Shaping a minibinder against plant clathrin heavy chain

The target is a segment of clathrin heavy chain from green plants, a protein that helps form the coat of transport vesicles.

Target sequence: MYKDAMDLQRKDKLYKDAMETAAQSGESDLALELLQFFTDEKKPECFAACLFTCYELIKPDVALELAWMNGMMEYVMPFVIQFVREYSNKVDNLVQEKKDRANAETTAEEEAKAQAAQANMYASLLPPALPAAPGQGIPPDQMAAYQAAQQQQQMYGGY

Starting binder, 71 residues: GRSYRRGFEYLLFMIRLLRRLGDGEISVEEFARQFLEFERRVESDDDLYFNSIEEFLHEFMFKTISRRVAR

Folding the sequences together gives this model.
């Protein structure tokens, strides 16, 4: 449907409508077909307009190569500038996400260190005994289960 | 003189590198490493030629990106 409409508009020389039809389709293949048509027909203003109308559908390396091969570098320059600015903003976002994750890891590490120190203070209220032979030691996951059982000690009274 | 393809190939490499970062194909650290290596090669390549349009695009991309990579 979009291709038939775009082809009709292109054949009728309704190039703005054809560009908008390709953009509405969301199909990169249609946008590229129209872009290639404008380079083949030596229509550099239409080439530039197609780049911006179908901006999200056209890969910048493909557009740059087409322009270079067909002598339309002056018409691709604003498109490349916009791409560089947009993707540089993506770099800023990625750097900020890395900083946010590093801060979260630092906070989690500080919380784990504080919990380990608290566990050490709790363990120092018991006889100073390190992990003993099997059957005497309490793995950390069993410690959590042991504490949960204390919360339910109404039935059993605890040990 | 004569326009050589070499300057354009360096421009194309830079554009593809930025696209790969934006598409998530490489990390920010890998992008920074490749970007700095690329610009070192551009500075050291005596046979490299950019026409005026290519030179403007290279200078624009370098200035825009290098501030962010250097942090």
């Amino acid at each position: 449907m979009y291709k038939d409409a775009m082809d009709l508009q292109r054949k009728d020389k309704l190039y703005k409508d054809a560009m908008e039809t390709a953009a509405q389709s969301g199909e990169s293949d249609l946008a590229l077909e129209l872009l290639q048509f404008f380079t083949d027909e030596k229509k550099p203003e239409c080439f530039a307009a197609c780049l911006f109308t179908c901006y999200e559908l056209i890969k910048p390396d493909v557009a740059l190569e087409l322009a270079w091969m067909n002598g339309m570098m002056e018409y691709v320059m604003p498109f490349v500038i916009q791409f560089v600015r947009e993707y540089s903003n993506k770099v800023d976002n990625l750097v900020q996400e890395k900083k946010d994750r590093a801060n979260a890891e630092t906070t989690a590490e500080e919380e784990a260190k504080a919990q380990a120190a608290q566990a050490n203070m709790y363990a120092s209220l018991l006889p100073p005994a390190l992990p003993a032979a099997p059957g005497q030691g309490i793995p950390p996951d069993q410690m959590a289960a042991y504490q949960a059982a204390q919360q339910q000690q109404q039935m059993y009274g605890g040990y | 003189g004569r326009s050589y393809r070499r300057g354009f190939e360096y421009l194309l490499f830079m554009i593809r590198l930025l696209r790969r970062l934006g598409d998530g194909e490489i990390s920010v650290e890998e992008f920074a490493r490749q970007f700095l290596e690329f610009e070192r090669r551009v500075e050291s390549d005596d046979d490299l030629y950019f026409n005026s349009i290519e030179e403007f695009l290279h200078e624009f991309m370098f200035k825009t990106i290098s501030r962010r990579v250097a942090r």

The site is a helical stretch of the target between P60 and K98, with a mixture of hydrophobic, polar and charged side chains. None of these binders has been made or tested, so every structure and binding effect is a prediction. Each variant is built from, and compared with, the best design so far, called the template. The first template is the starting binder, which has no reliably predicted position on the target.

Adding L12K and L21N in the binder's first helix and R68K in its third should make binding weaker. Two leucines give way to polar side chains, but neither design docks reliably, so no contacts can explain the difference. The template stays.

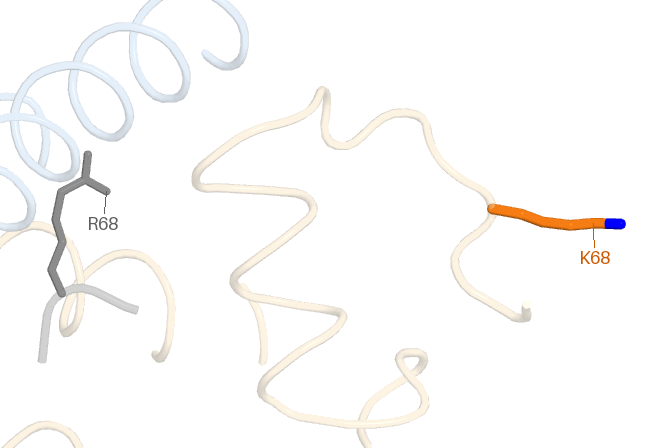
R68K, with the old binder overlaid on the new pose and no target residue near enough to draw; close-ups show old side chains in gray, new ones in orange and target residues in blue. Each close-up shows one of several predicted models, with close polar atoms joined by dashes; the text goes by what most predictions agree on, which may be fewer bonds.

Within the binder, the R5Y, L21P and L57Y swaps decrease predicted affinity. Proline may disturb the first helix, but the docking is still uncertain and no single swap can be blamed. All are dropped.

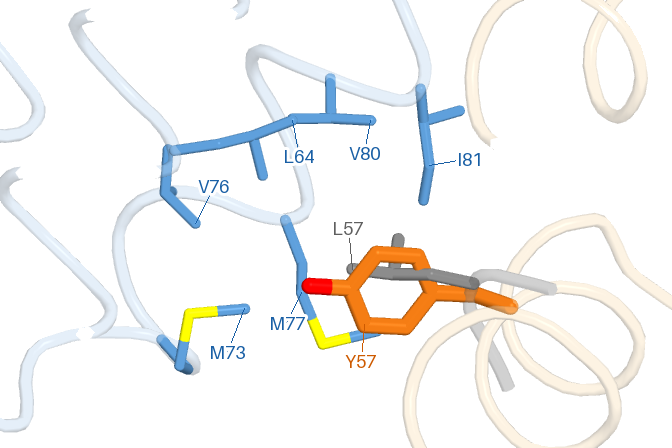
L57Y with target L64, M73, V76, M77, V80 and I81.

Carrying Y4E and F56W, the binder is predicted to bind far more readily. It now takes up a definite position. W56, in the third helix, lies against the target's M77 and I81, while E4, in the first, only grazes the target's W68. A broad indole ring suits such a hydrophobic patch and may anchor the helix, although the two swaps are not tried separately. This variant becomes the template.

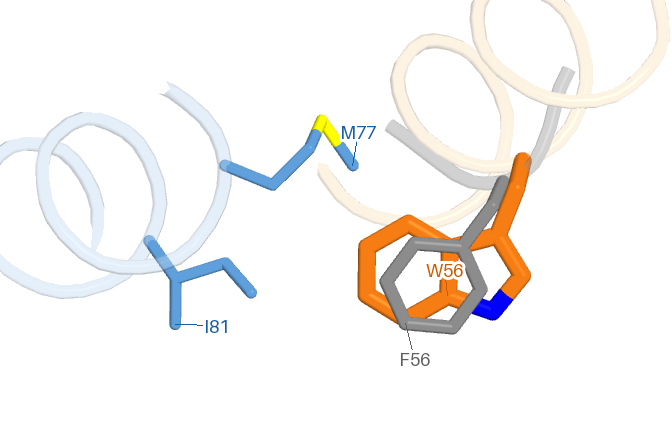
F56W with target M77 and I81.

Adding D23S and M61R should make binding much weaker. In the template, binder D23 at the end of the first helix hydrogen-bonds to the target's Y87, and binder M61 in the third rests against the target's V84. The variant no longer docks reliably. Serine may be too short for that bond, and arginine puts a charge where a nonpolar contact was, so either could be responsible. Neither is kept.

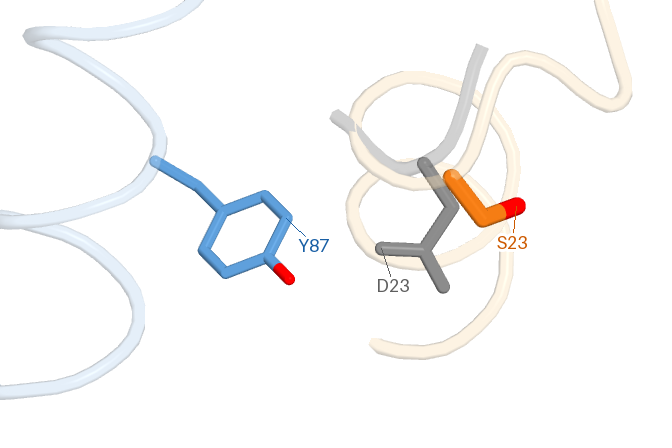
D23S with target Y87.

Together, F8M, F60M and R68K greatly decrease predicted affinity. In the template, the binder's F8 covers target L64, E65 and W68, and its F60 covers target I81, V84 and R85. Its R68 lies along target S88, V91 and D92, hydrogen-bonding to the S88 backbone and forming a salt bridge with D92. The variant has no dependable pose. Methionine lacks a flat ring and lysine offers fewer hydrogen-bonding options than arginine, so even these conservative swaps may each cost something. The template stands.

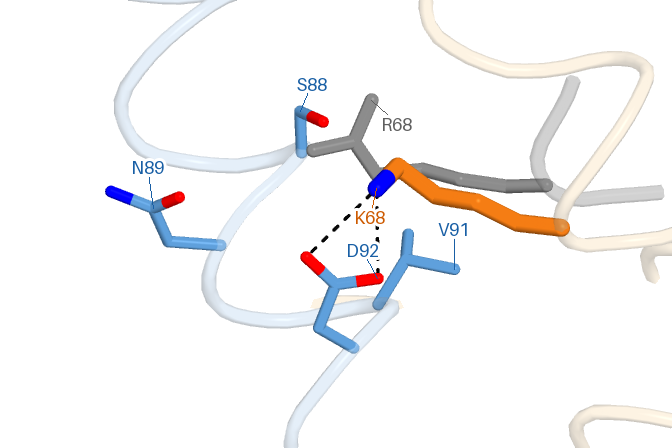
R68K with target S88, N89, V91 and D92.

With L18F alone, the binder is expected to bind less readily. L18, in the first helix, nestles against the target's F83, V84 and Y87. Phenylalanine keeps the two aromatic neighbors but loses V84, and the binder shifts. Binder L11 and I15 gain contact with target L64, and L11 with M77, while binder R19, D23 and I53 lose their links to target F83, Y87 and M73, respectively. The ring seems to fit only by displacing the binder, and leucine is retained.

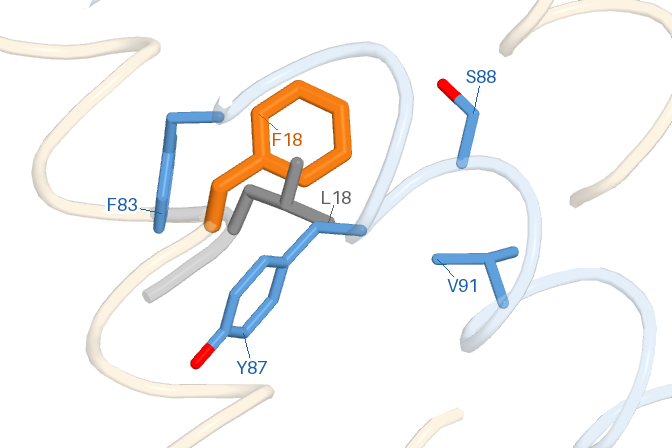
L18F with target F83, Y87, S88 and V91, the old binder overlaid on the new pose.

Adding V28L, in the second helix, should leave binding about the same. Valine sits against the target's L94, whereas leucine only brushes the target's V91 and V95. The position appears to tolerate either aliphatic side chain, and with nothing gained the template keeps valine.

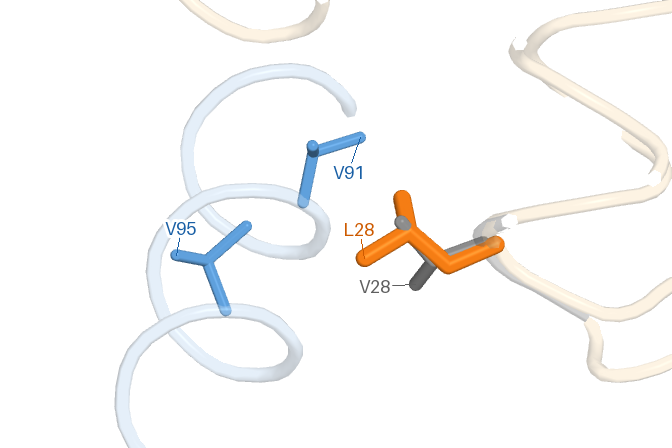
V28L with target V91 and V95, the old binder overlaid on the new pose.

The combination of E4I, L18M and R68N sharply decreases predicted affinity, and reliable docking is lost. Binder E4 has little target contact to give up, but L18 and R68 are both well engaged. Asparagine is short and neutral and cannot replace the salt bridge to target D92, while flexible methionine may fill the leucine's place less snugly. Their separate effects are unknown, and the variant is set aside.

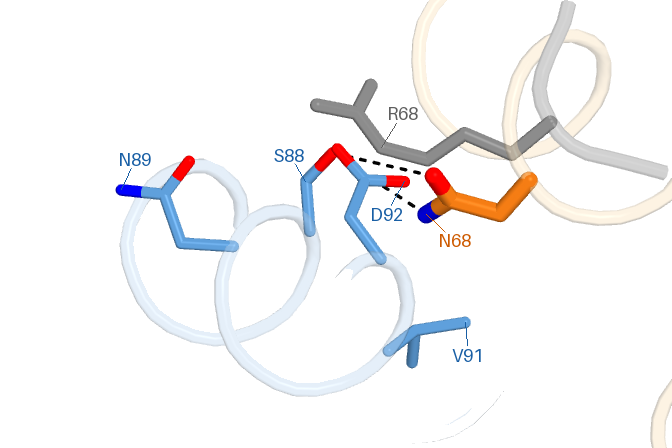
R68N with target S88, N89, V91 and D92.

Given R19S, V69I and A70P, the binder is predicted to bind far more readily. R19, in the first helix, lies against target P60 and F83, whereas serine makes only light contact with target F83 and Y87. In the binder's tail, position 69 has no steady target contact before or after, and P70 just reaches target V95. Binder R68 loses its contact with target V91. These small changes do not explain so large a gain. Removing a bulky charge beside F83 or stiffening the tail might help, but neither is isolated. All three swaps enter the template.

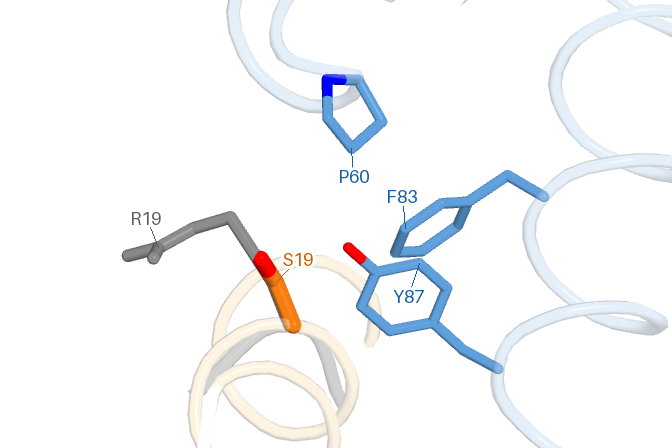
R19S with target P60, F83 and Y87.

Adding L18F to this template should make binding much weaker. This time the ring keeps target F83, V84 and Y87 and also reaches S88 and V91. Elsewhere, however, binder L12 parts from target L64, binder L21 from target L94, and binder R68 loses its hydrogen bond to the S88 backbone. A larger side chain can touch more of the target and still loosen the interface, perhaps by wedging the surfaces apart. The swap is discarded.

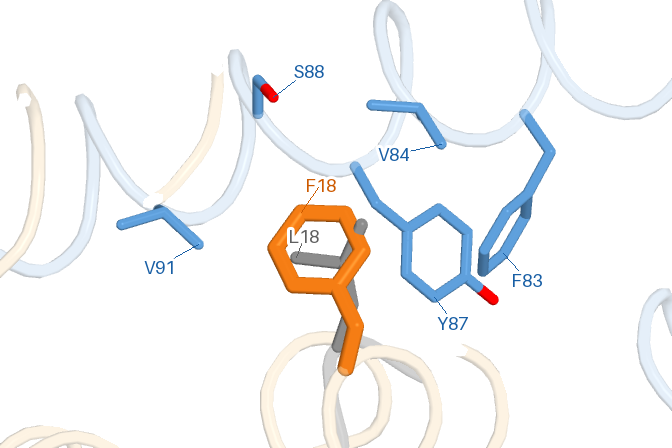
L18F with target F83, V84, Y87, S88 and V91.

Paired with Q34E, L18F greatly decreases predicted affinity. Position 34, in the second helix, makes no lasting target contact as either residue. F18 meets the same target residues as leucine, yet the binder again loses the L12 contact with target L64 and the R68 bond to the target backbone. The repeated losses point to phenylalanine, and the template is unchanged.

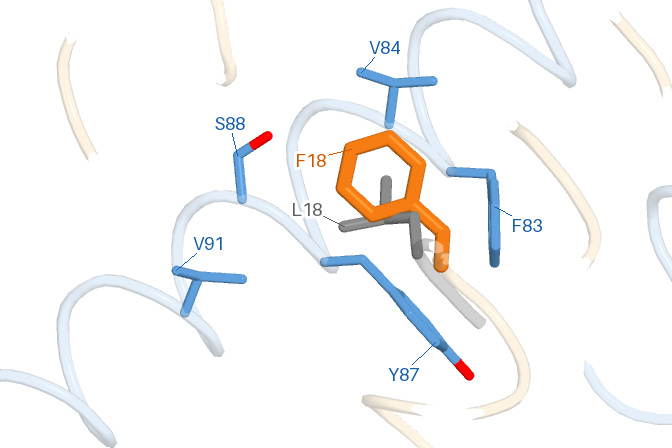
L18F with target F83, V84, Y87, S88 and V91.

Bearing G22S and I53V, the binder is expected to bind much less readily. G22, late in the first helix, lies just within reach of target Y87 and K90. Serine presses against Y87, and the neighboring binder D23 loses its hydrogen bond to that tyrosine. In the third helix, shortening I53 to valine preserves contact with target M73 and M77 but gives up E74. Crowding at one place and underfilling at the other may both contribute. Neither swap goes forward.

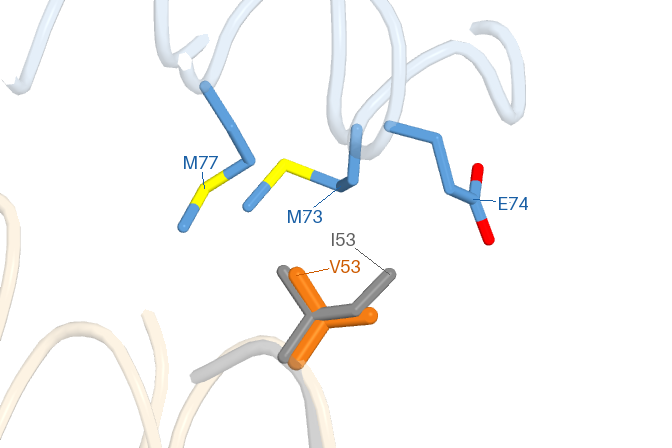
I53V with target M73, E74 and M77.

Adding F8Y and F60E should make binding much weaker. Tyrosine retains the contacts with target L64, E65 and W68, though binder R5 loses a salt bridge to E65. Glutamate at binder position 60 keeps target I81 but loses V84, which binder I65 now touches, and the bond from binder D23 to target Y87 also goes. A carboxylate on a hydrophobic patch is the likelier problem, but the tyrosine is not cleared. Both phenylalanines stay.

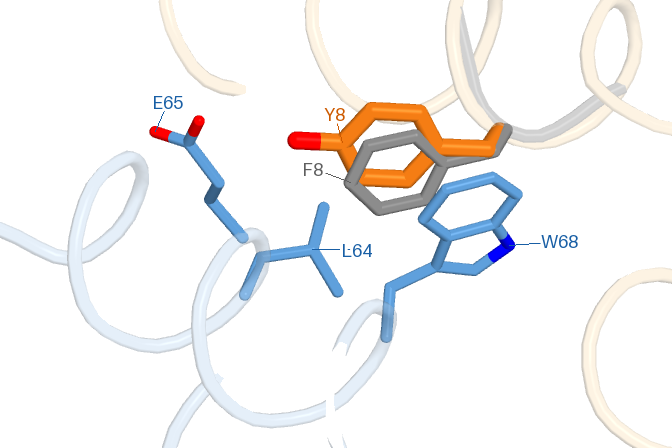
F8Y with target L64, E65 and W68, the old binder overlaid on the new pose.

On its own, L18S greatly decreases predicted affinity, and the binder no longer settles into a clear position. A small polar side chain presumably leaves the surface of target F83, V84 and Y87 uncovered. Read alongside L18F, this suggests that the position needs hydrophobic bulk of about leucine's size and shape. Leucine remains.

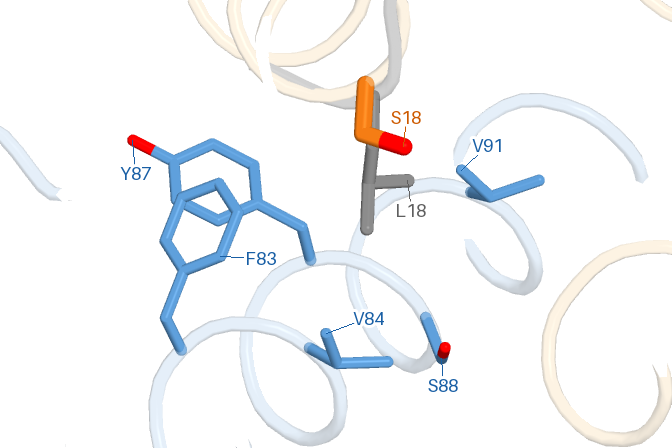
L18S with target F83, V84, Y87, S88 and V91.

With F8V, L18Q and R68S, the binder is predicted to bind far less readily, and its docking becomes uncertain. The swaps remove the ring beside target W68, put a polar amide where leucine meets target F83, and take away the charge that pairs with target D92. Any of these could matter, and none is adopted.

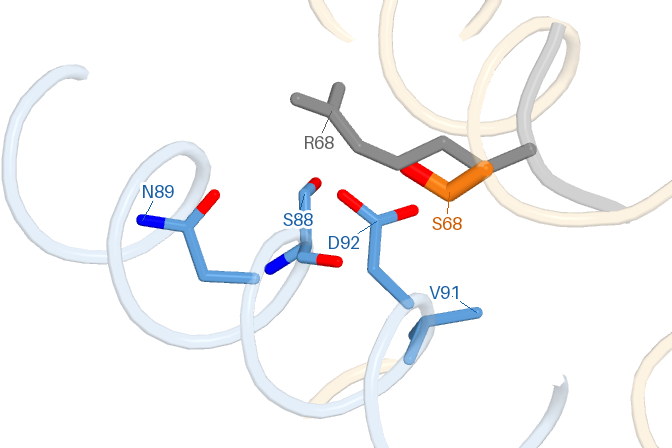
R68S with target S88, N89, V91 and D92, the variant overlaid on the template's pose.

Adding L21V should make binding tighter. L21, in the first helix, rests against the target's V91 and L94, and valine touches them only lightly. The gain belongs to this swap alone, although reduced contact does not by itself explain it. A shorter hydrophobic side chain may let the surrounding surfaces sit together more comfortably. This variant is the new template.

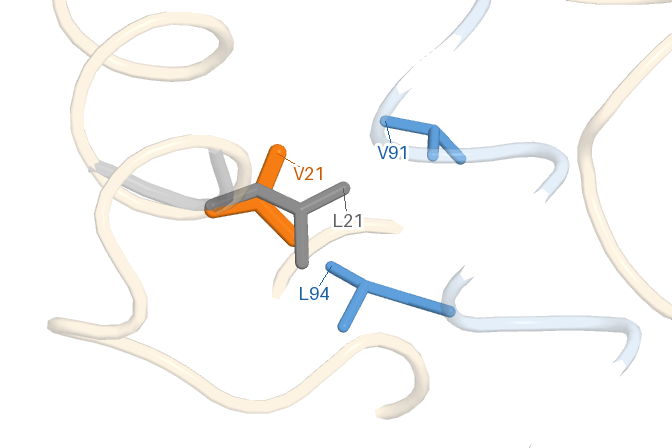
L21V with target V91 and L94.

The V21Y, G22E and I53H swaps sharply decrease predicted affinity. Y21 spreads across target Y87, K90 and V91, and E22 meets target F83 and forms a salt bridge and a backbone hydrogen bond with K90. Binder R16 gains a salt bridge to target E65, and binder F31 and I65 reach Y87. Against this, binder D23 loses Y87 entirely, and H53 keeps target M73 but loses E74 and M77. The new contacts apparently fail to make up for the ones they displace, so the template holds.

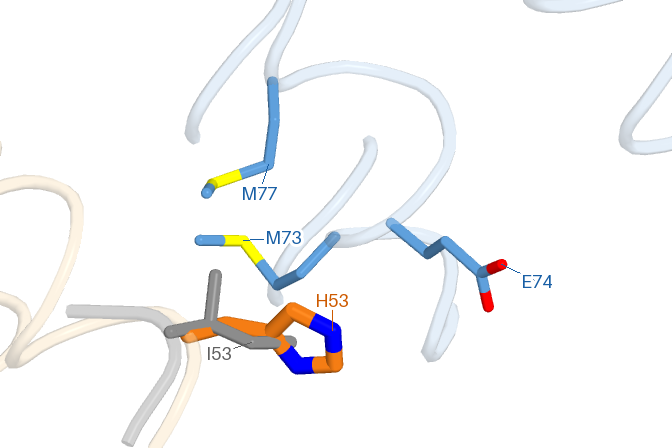
I53H with target M73, E74 and M77.

Carrying L18F, D23S and R68M, the binder is expected to bind much less readily. F18 adds target S88 to the leucine's contacts, while S23 loses the hydrogen bond to target Y87 and scarcely reaches the ring. M68 lies along target S88, V91 and D92, but cannot reproduce arginine's hydrogen bonds to S88 and N89 or its salt bridge with D92. Since L18F is unfavorable alone on earlier templates, the cost of these polar losses is unclear. The variant is dropped.

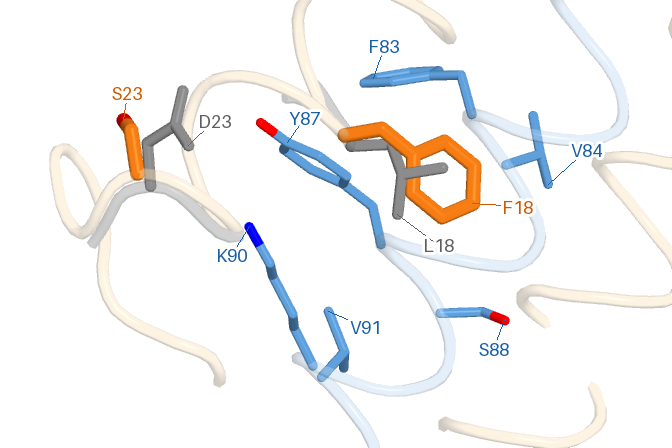
L18F and D23S with target F83, V84, Y87, S88, K90 and V91.

Adding G22H should make binding much weaker. Where glycine only skirts target Y87 and K90, histidine lies against Y87, and binder D23 loses both its hydrogen bond and its packing there. Binder I53 also loses target E74, while binder P70 sits closer against target V95. Serine, glutamate and histidine at position 22 all coincide with loss of the D23 bond, suggesting that there is little room for a side chain. Glycine stays.

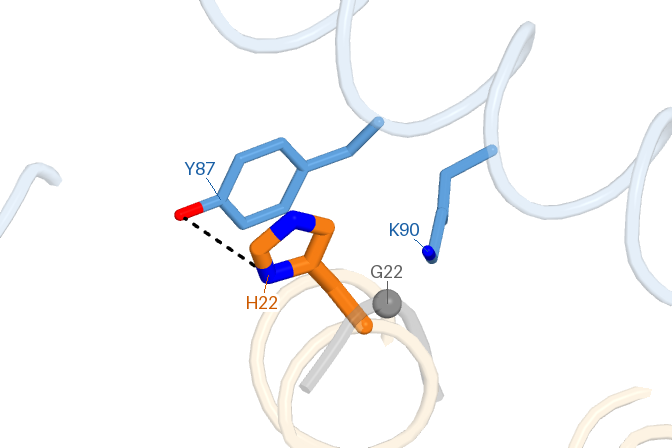
G22H with target Y87 and K90.

The best design overall is the template carrying Y4E, R19S, L21V, F56W, V69I and A70P. It has a confidently modelled interface and is predicted to bind far better than the starting binder.

Final binder: GRSERRGFEYLLFMIRLLSRVGDGEISVEEFARQFLEFERRVESDDDLYFNSIEEWLHEFMFKTISRRIPR

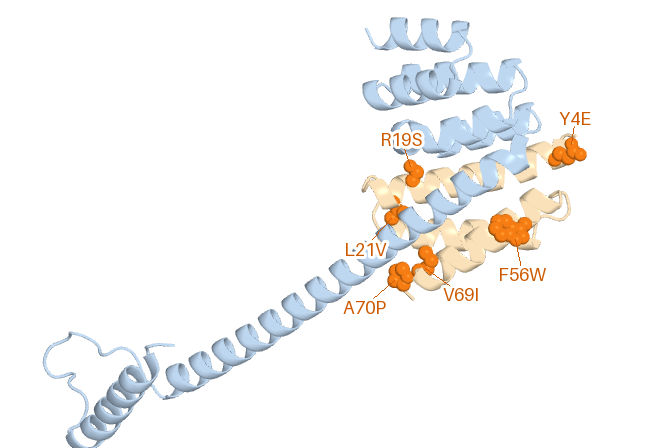
The final complex, with the target in pale blue, the binder in pale orange and side chains that differ from the start as orange spheres.

For this target, the predictions favor a broad hydrophobic face with polar links at its edges. From the binder's first helix, F8, L12 and I15 cover the region of target P60, D61, L64 and W68, and L18 fits against target F83, V84 and Y87. From the third, I53, W56, L57, F60 and M61 supply aliphatic and aromatic surface to the strip from target M73 to V84. Binder V28 and F31 meet target V91, L94 and V95. Around this face, binder D23 hydrogen-bonds to target Y87, and binder R68 engages target S88, N89 and D92. The final model also pairs binder R16, E29 and E54 with target D61, K98 and W68, respectively, though no variant tests these links.

The firmest preferences, drawn from single swaps, are for leucine at binder position 18, valine over leucine at 21 and glycine at 22, while 28 accepts valine or leucine. Combined swaps suggest, less certainly, keeping phenylalanine at 8 and 60, tryptophan at 56, isoleucine at 53, serine at 19, aspartate at 23 and arginine at 68. The predictions discourage charged or polar side chains on the hydrophobic face, and added bulk near the target's Y87, even when that bulk makes new contacts.